The target is a CVNH domain-containing protein from Rhodobacterales, with the sequence: MFRLSFALLALLSFPALADVWTFNTPSGNIECSVGEGFDGSDIICSIFKRSGPSSVPQMAGCPLNRGIKVEMLHHGYVSMTCLAAGERGYGGQSVAEYGVTGNFSGITCHSSTKGLDCRNQDGHGFFLSRAVQNAW

The starting binder is a nanobody (VHH), with the sequence: EVQLQASGGGLVQPGGSLRLSCAASGIISDIYLMSWYRQAPGKQREVVATILSDGVIYYQDSVEGRFTISRDMAKNTVYLQMNSLKPEDTAVYFCNARSIGPSPEKYWGQGTQVTVSS

Here is the predicted structure of the unmutated complex.
Amino acid sequence: MFRLSFALLALLSFPALADVWTFNTPSGNIECSVGEGFDGSDIICSIFKRSGPSSVPQMAGCPLNRGIKVEMLHHGYVSMTCLAAGERGYGGQSVAEYGVTGNFSGITCHSSTKGLDCRNQDGHGFFLSRAVQNAW
Amino acid sequence: EVQLQASGGGLVQPGGSLRLSCAASGIISDIYLMSWYRQAPGKQREVVATILSDGVIYYQDSVEGRFTISRDMAKNTVYLQMNSLKPEDTAVYFCNARSIGPSPEKYWGQGTQVTVSS
């Protein structure tokens, strides 16, 4: 009896599970959705509670009682916009524990007690914390 | 069921132009970004252009300045205006959409053939 075909079928039962990842930081103040693709990724994050302003000039009109949304592709500059009142987050399936680094095909994020740091292949990125919201 | 349909491909001469469109059928309320991909024979599928809901745009280096992506938000339709076409642009072009929300997904459309030859 030949069993070679069964072994090949067993290998096909372990595909990559998700091409969309959602997570939040441990406090729940930052929520992210990552679309992972074979030719690169995208990320969108929201920070809901802020105690200090963004360093991005376009955010000068965003009051501190509003959150901020950031969007970034695996290439190019970060987009930062003021959250609408009542705008929901994008996370909730996983927690990015402090000290963890996630790699998403051209996007790397590091979660720490100081905030969430994400970078793309061009060296652009963003840092989100209550005290500061930067993009470069 | 959400389906994307790319259309507008065809046969053109070098230097010619084509306009692709991709429309979503079904209910898609939370589309965050839409992209055009292409796949030439024997090559891996590659991103050509992406547009986000806030208007941020990315182009692959080889098409920048020749291709223009645009989006009709009311129709959930993305367009790709392709000018100054070259033989190396010959490929099947696909559209893709990514949703956000409680059940986020990626959606892929059927492709449309673009052939650039003299």

Residues are numbered sequentially along each chain, not by an antibody scheme. The site lies largely on the target's β-strands, where the acidic Asp42 and Glu71 sit among Val20, Ser33, Ile44, Lys69, Leu73 and Ser79. Loops contribute Asp19, Phe38, Asp39 and His75. All structures and binding outcomes described here are computational predictions, not measurements. Each candidate is made from, and compared with, the current lead, which is initially the starting nanobody.

The first candidate carries Y32R in CDR1, where Tyr32 rests against the target's Asp42, Ile44 and Glu71. Predicted binding is much weaker, and no reliable pose emerges. Nearby acids are apparently not enough to make a long, positive side chain fit here.

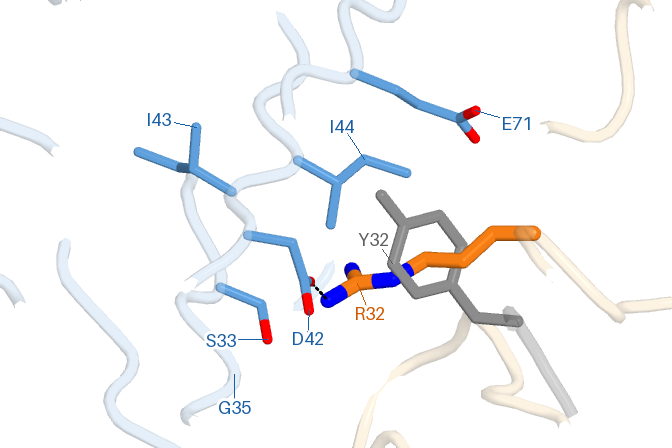
Y32R beside target Asp42, Ile44 and Glu71, with the old side chain in gray, the new one in orange and target residues in blue. Only one of the repeated predictions is pictured each time, with dashes for its possible hydrogen bonds; some don't hold up in repeat predictions, and the text doesn't count them.

R98L replaces a CDR3 arginine that forms a salt bridge with target Asp42, hydrogen-bonds to the side chain and backbone of Ser33, and touches Gly35. This candidate is predicted to bind far more weakly. Its placement is uncertain, but leucine can make none of those polar bonds, which probably explains the loss.

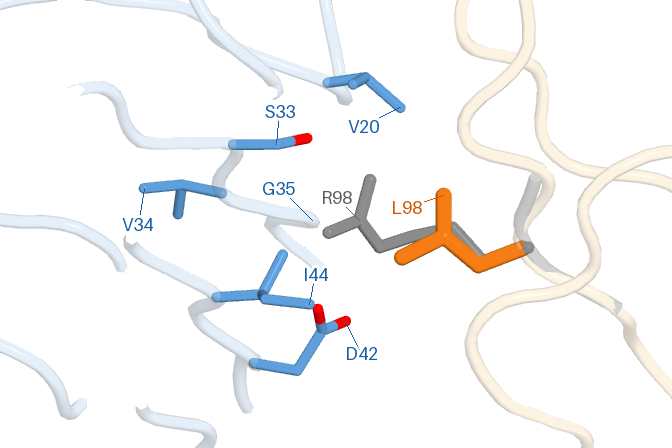
R98L with target Ser33, Gly35 and Asp42.

R98T changes the same arginine, together with P104F at a CDR3 proline lying against target Val20. Predicted binding is again much weaker, with no dependable pose. Threonine can hydrogen-bond but is probably too short to stand in for arginine, although the phenylalanine may also contribute.

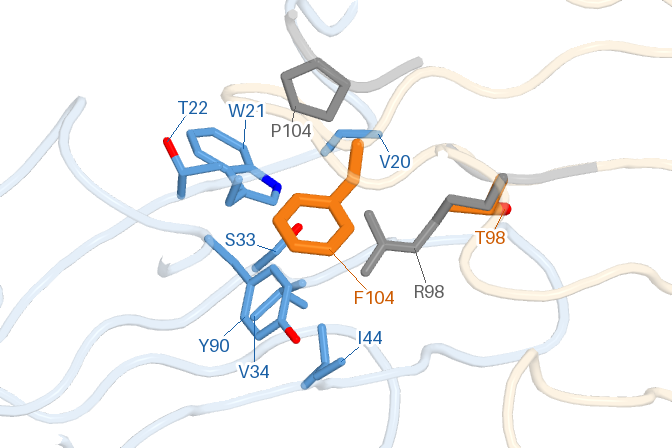
R98T and P104F near target Val20, Thr22 and Ser33.

In CDR2, S53H alters a serine that only grazes target Glu71. The candidate is predicted to bind more weakly. Histidine finds no lasting partner, and the binder's Lys106 loses contact with target Asp19, suggesting a small disturbance across the interface.

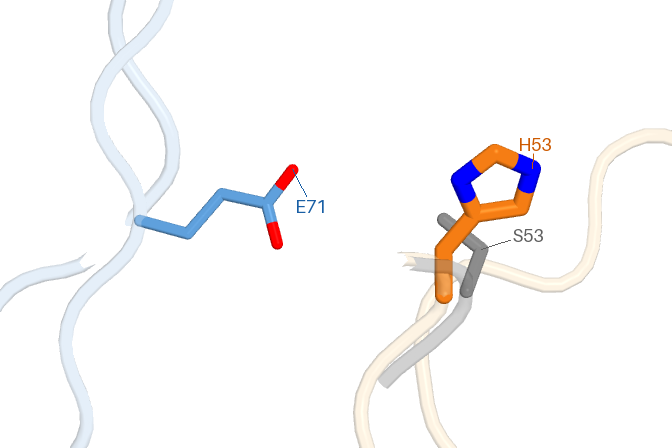
S53H beside target Glu71.

S53L and P104I together replace the serine near target Glu71 and the proline on Val20. Predicted binding weakens. Leu53 makes no stable contact, while Ile104 touches target Val20 and Thr22. The binder also gains a hydrogen bond from Tyr32 to Asp42 and a contact from Tyr58 to His74, so the contacts do not explain the decline.

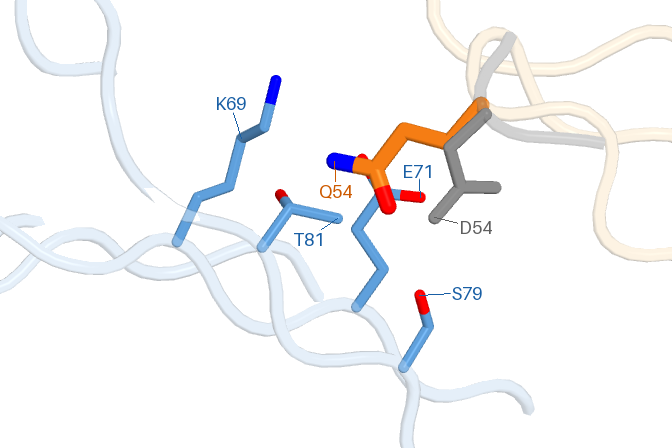
D54Q with target Lys69, Glu71 and Ser79.



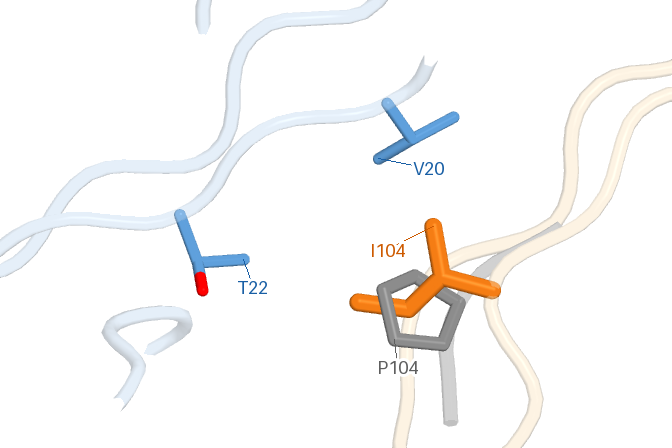
P104I with target Val20 and Thr22.

Just before that pair in the order of testing comes D54Q with R98Q. Asp54, in CDR2, hydrogen-bonds to target Ser79 but lies near the like charge of Glu71, while Arg98 holds Ser33 and Asp42. Predicted binding is much weaker and the pose unresolved. Any relief of repulsion is probably outweighed by losing the arginine.

L52W and D54Y enlarge two CDR2 residues, the leucine lying on target Glu71 and Leu73 and the aspartate bonded to Ser79. The result is predicted to bind far more weakly and cannot be placed with confidence. Two large rings may crowd this surface, though their effects cannot be separated.

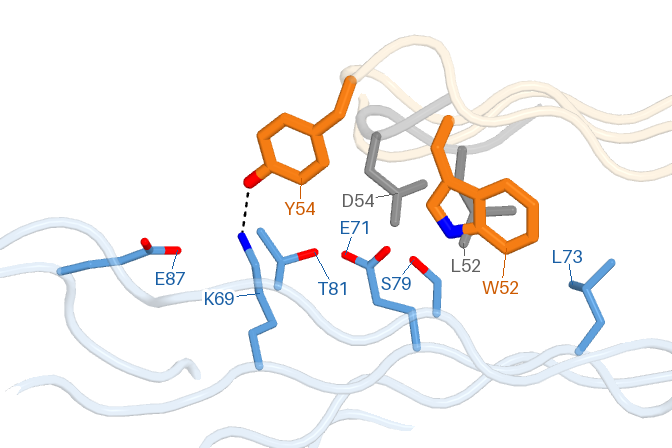
L52W and D54Y near target Glu71, Leu73 and Ser79.

In CDR3, P104H changes the proline on target Val20, and E105L a glutamate that only brushes that valine. Predicted binding is weaker. There is no trustworthy pose to inspect, but the loop may miss the rigidity of proline.

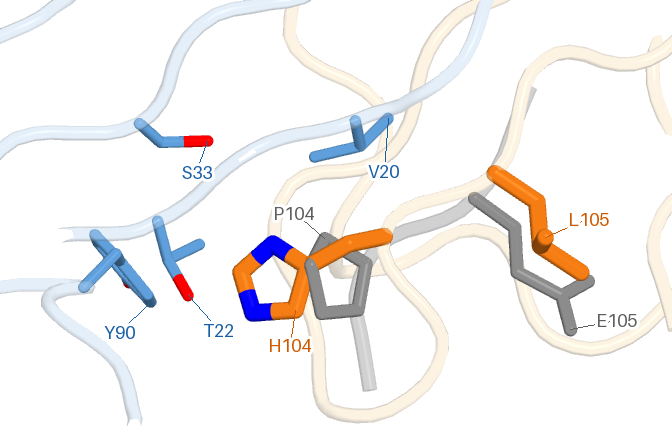
P104H and E105L near target Val20 and Thr22.

P102Y replaces another CDR3 proline, which has only marginal contact with target Arg88. Predicted binding becomes much weaker, and the pose is uncertain. So slight a contact hardly explains this; the ring may clash or alter the loop's shape.

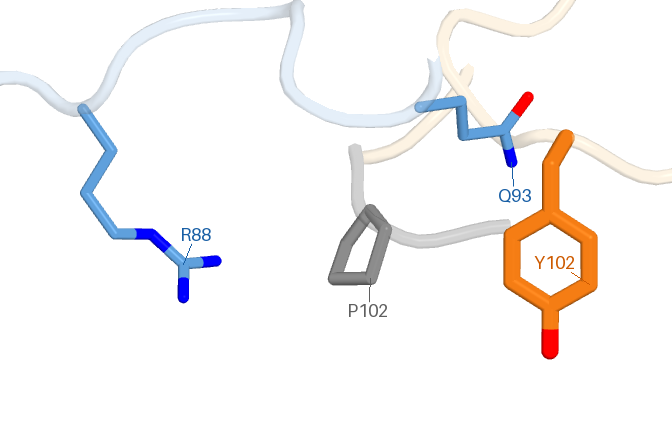
P102Y with target Arg88 and Gln93.

D54S, at the aspartate bonded to target Ser79, is paired with K106E in CDR3. Lys106 lies against target Asp19 and Gly35 and hydrogen-bonds to the backbone of Glu36. The pair is predicted to bind far more weakly, with no well-defined complex. A negative charge facing this acidic patch is a plausible cause, though it is not tested alone.

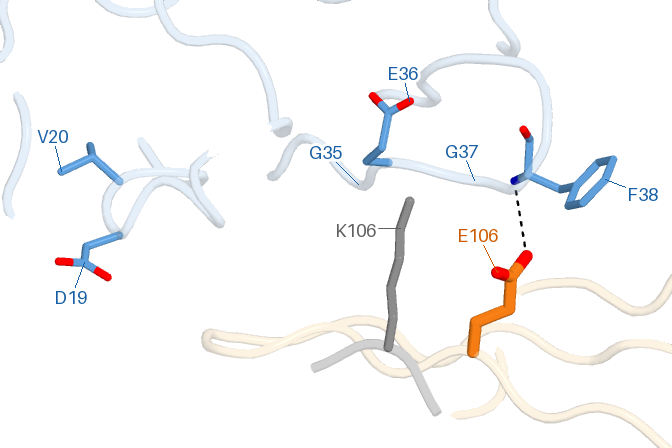
K106E with target Asp19, Gly35 and Glu36.

Y58R replaces a CDR2 tyrosine resting on target Leu73 and His75, and P102K the proline near Arg88. Predicted binding is essentially unchanged, and the current lead stays. Arg58 keeps the Leu73 contact and trades His75 for a hydrogen bond to the backbone of target Tyr77, perhaps an even exchange. Lys102 still only skims Arg88, so proline itself seems dispensable there.

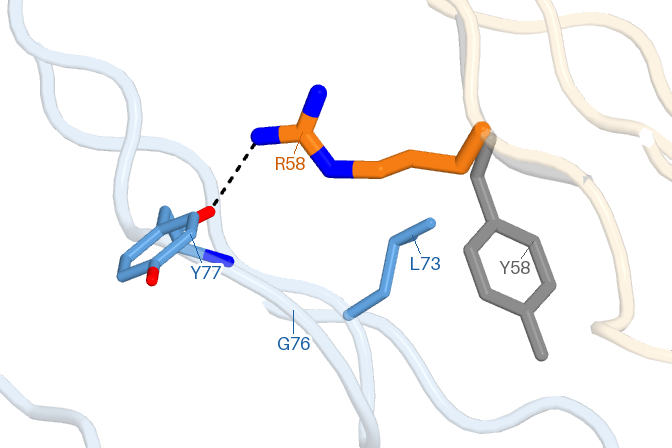
Y58R with target Leu73, Gly76 and Tyr77.

Y58I removes the same ring from target Leu73 and His75, while K106E reverses the charge beside Asp19 and Glu36. Much weaker predicted binding follows, without a credible pose. Both candidates containing K106E fare similarly, which strengthens the suspicion of charge repulsion.

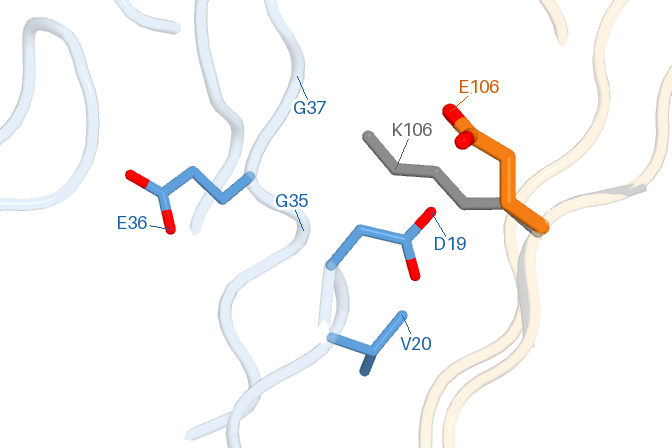
K106E near target Asp19, Val20 and Glu36.

Y32D and R98I replace the tyrosine on target Asp42, Ile44 and Glu71 and the arginine bonded to Ser33 and Asp42. This candidate is predicted to bind far more weakly. No clear arrangement is found, but adding an acid while removing a base probably suits the surroundings of Asp42 poorly.

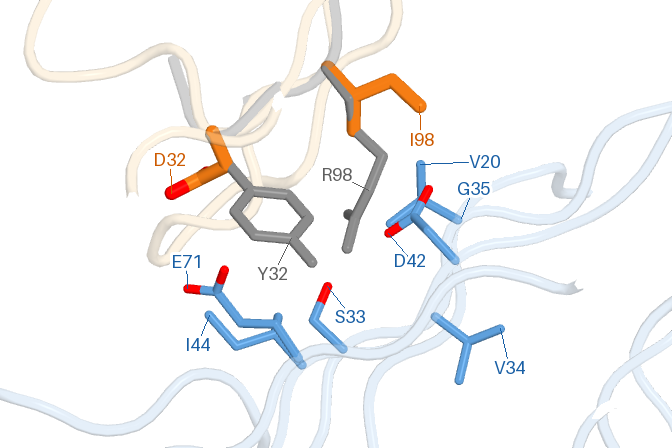
Y32D and R98I with target Ser33, Asp42, Ile44 and Glu71.

Y32F removes only the hydroxyl from the ring against target Asp42, Ile44 and Glu71. Predicted binding is much stronger, and this becomes the current lead. Phe32 retains those contacts and adds Ile43, while the binder's Arg98 leaves Gly35. The hydroxyl may have been crowded, or costly to withdraw from water.

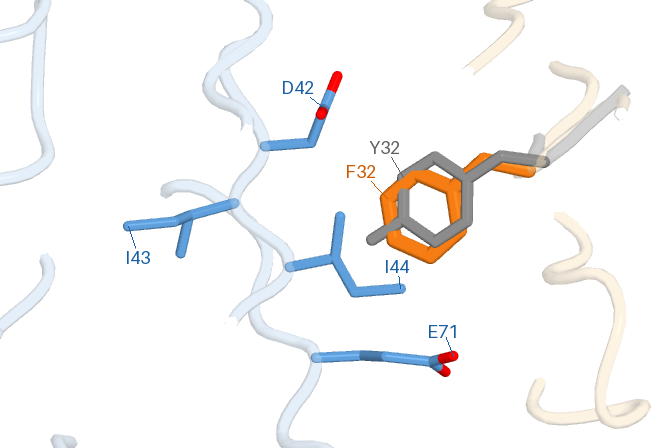
Y32F with target Asp42, Ile43, Ile44 and Glu71.

F32N next exchanges that ring, on target Asp42, Ile43, Ile44 and Glu71, for a small amide, and I57T alters a CDR2 residue with no persistent target contact. The candidate is predicted to bind more tightly, and both mutations are carried forward. Asn32 touches Ile44 and hydrogen-bonds to target Lys69, while Thr57 remains without a partner.

The surrounding contacts also adjust. The binder's Leu52 reaches Ser79, its Ser53 backbone bonds to Glu71, and its Asp54 no longer sits close to that acid. Target Asp39 meets framework Val47, giving up contact with Tyr37 and a salt bridge with Arg45. A smaller residue at position 32 may let CDR2 settle better, although neither mutation is isolated.

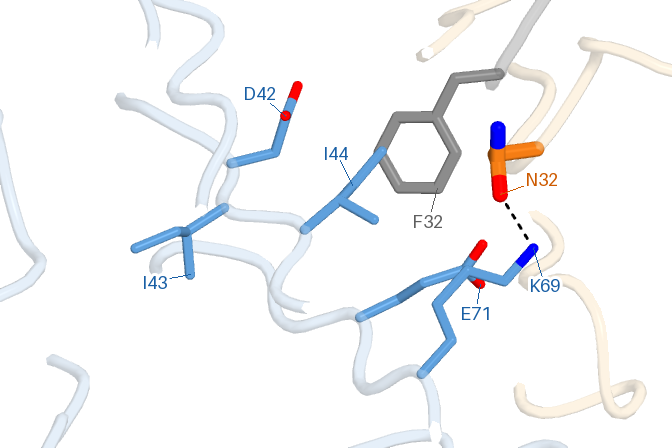
F32N with target Ile44, Lys69 and Glu71.

Y58F trims the tyrosine on target Leu73 and His75, and I100Y enlarges a CDR3 isoleucine touching Ile44. Predicted binding is weaker than for the current lead. Phe58 keeps the same partners, and Tyr100 lies on target Ser33 and Ile44 and hydrogen-bonds to Glu31. However, the binder's Asn32 switches its hydrogen bond from Lys69 to Glu71, so the larger residue may displace a useful interaction.

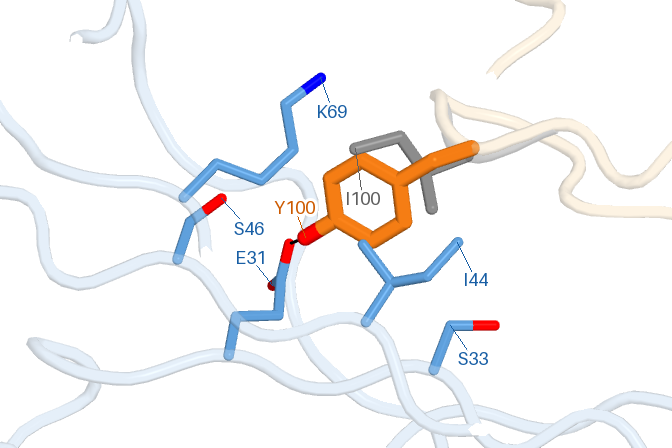
I100Y with target Glu31, Ser33, Ile44 and Lys69.

Y58H puts a smaller ring at the position facing target Leu73 and His75, and E105R reverses the charge of the residue grazing Val20. Predicted binding strengthens, and both mutations enter the current lead. Each new residue keeps its predecessor's contacts, but the binder's Lys106 gains a salt bridge to Asp42. A more positive CDR3 may suit the acidic site, though the histidine could share the credit.

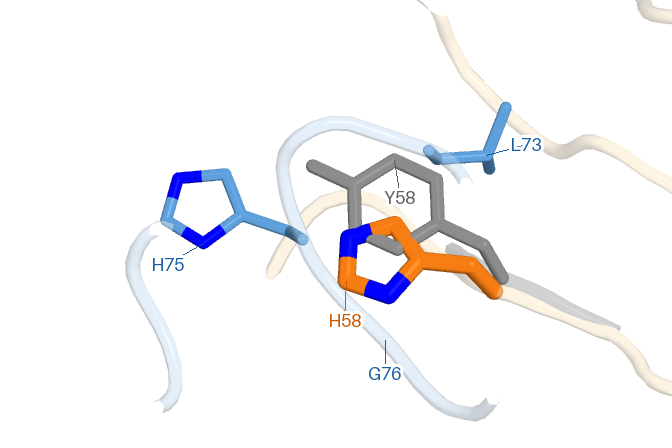
Y58H with target Leu73, His75 and Gly76.

L33G removes a CDR1 side chain lying against target Asp42, while D54Y replaces the aspartate now hydrogen-bonded to Ser79 and the backbone of Met80. The candidate is predicted to bind far more weakly and is not kept. The pose shifts, with Tyr54 against target Lys69, Glu71 and Thr81 and its backbone bonded to Glu71. The binder's Leu52 and Val56 find new contacts, but the bonds from Asn32 to Lys69 and from the Ser53 backbone to Glu71 disappear. The new packing apparently cannot replace this polar network.

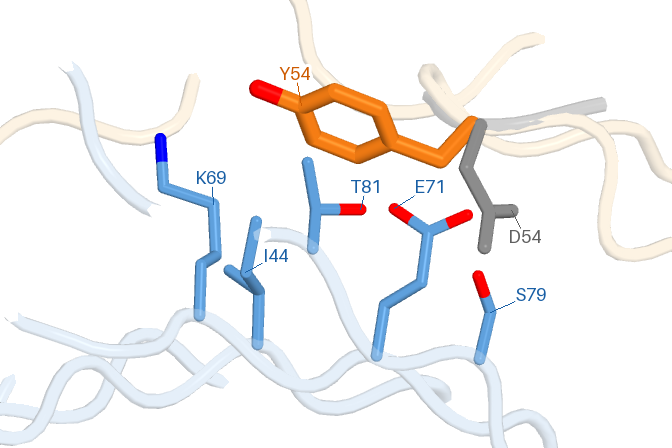
D54Y with target Lys69, Glu71, Ser79 and Thr81.

The best design overall carries Y32N, I57T, Y58H and E105R, and is predicted to bind much more tightly than the start, with a confidently modelled interface. Its sequence is: EVQLQASGGGLVQPGGSLRLSCAASGIISDINLMSWYRQAPGKQREVVATILSDGVTHYQDSVEGRFTISRDMAKNTVYLQMNSLKPEDTAVYFCNARSIGPSPRKYWGQGTQVTVSS

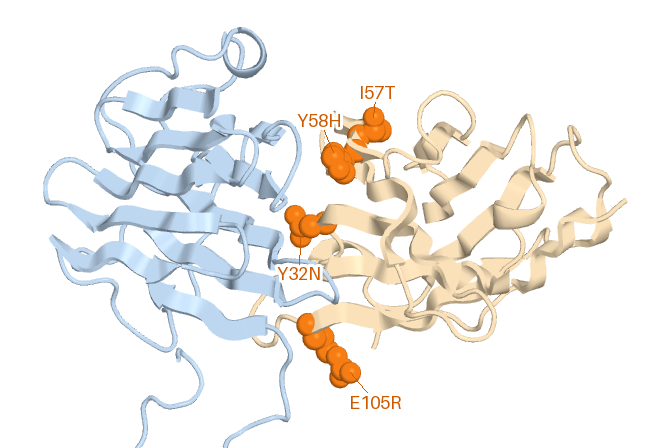
The final complex, with the target in pale blue, the binder in pale orange and side chains that differ from the start as orange spheres.

Against this target, the predictions favor a positive CDR3. The binder's Arg98 bonds to Ser33 and Asp42, and its Lys106 to Asp42 and the Glu36 backbone. Every candidate that replaces either has much weaker predicted binding, although only Arg98 is changed alone. Beside them, Ile100 and Pro104 supply compact nonpolar contacts with target Ile44 and Val20, while framework residues meet target Phe38 and Asp39.

At binder position 32, the predictions favor an uncharged side chain smaller than tyrosine, either phenylalanine for packing or, alongside I57T, asparagine bonded to target Lys69. In CDR2 they favor Leu52 against target Leu73, with small polar residues at 53 and 54 bonding to Glu71 and Ser79. Position 58 appears more tolerant, with tyrosine, arginine and histidine all reaching Leu73. The changes to avoid are a charge at 32, an acid at 106, and added bulk at 52 to 54 or large rings at 100 and 102, bearing in mind that several of these lessons rest on paired mutations.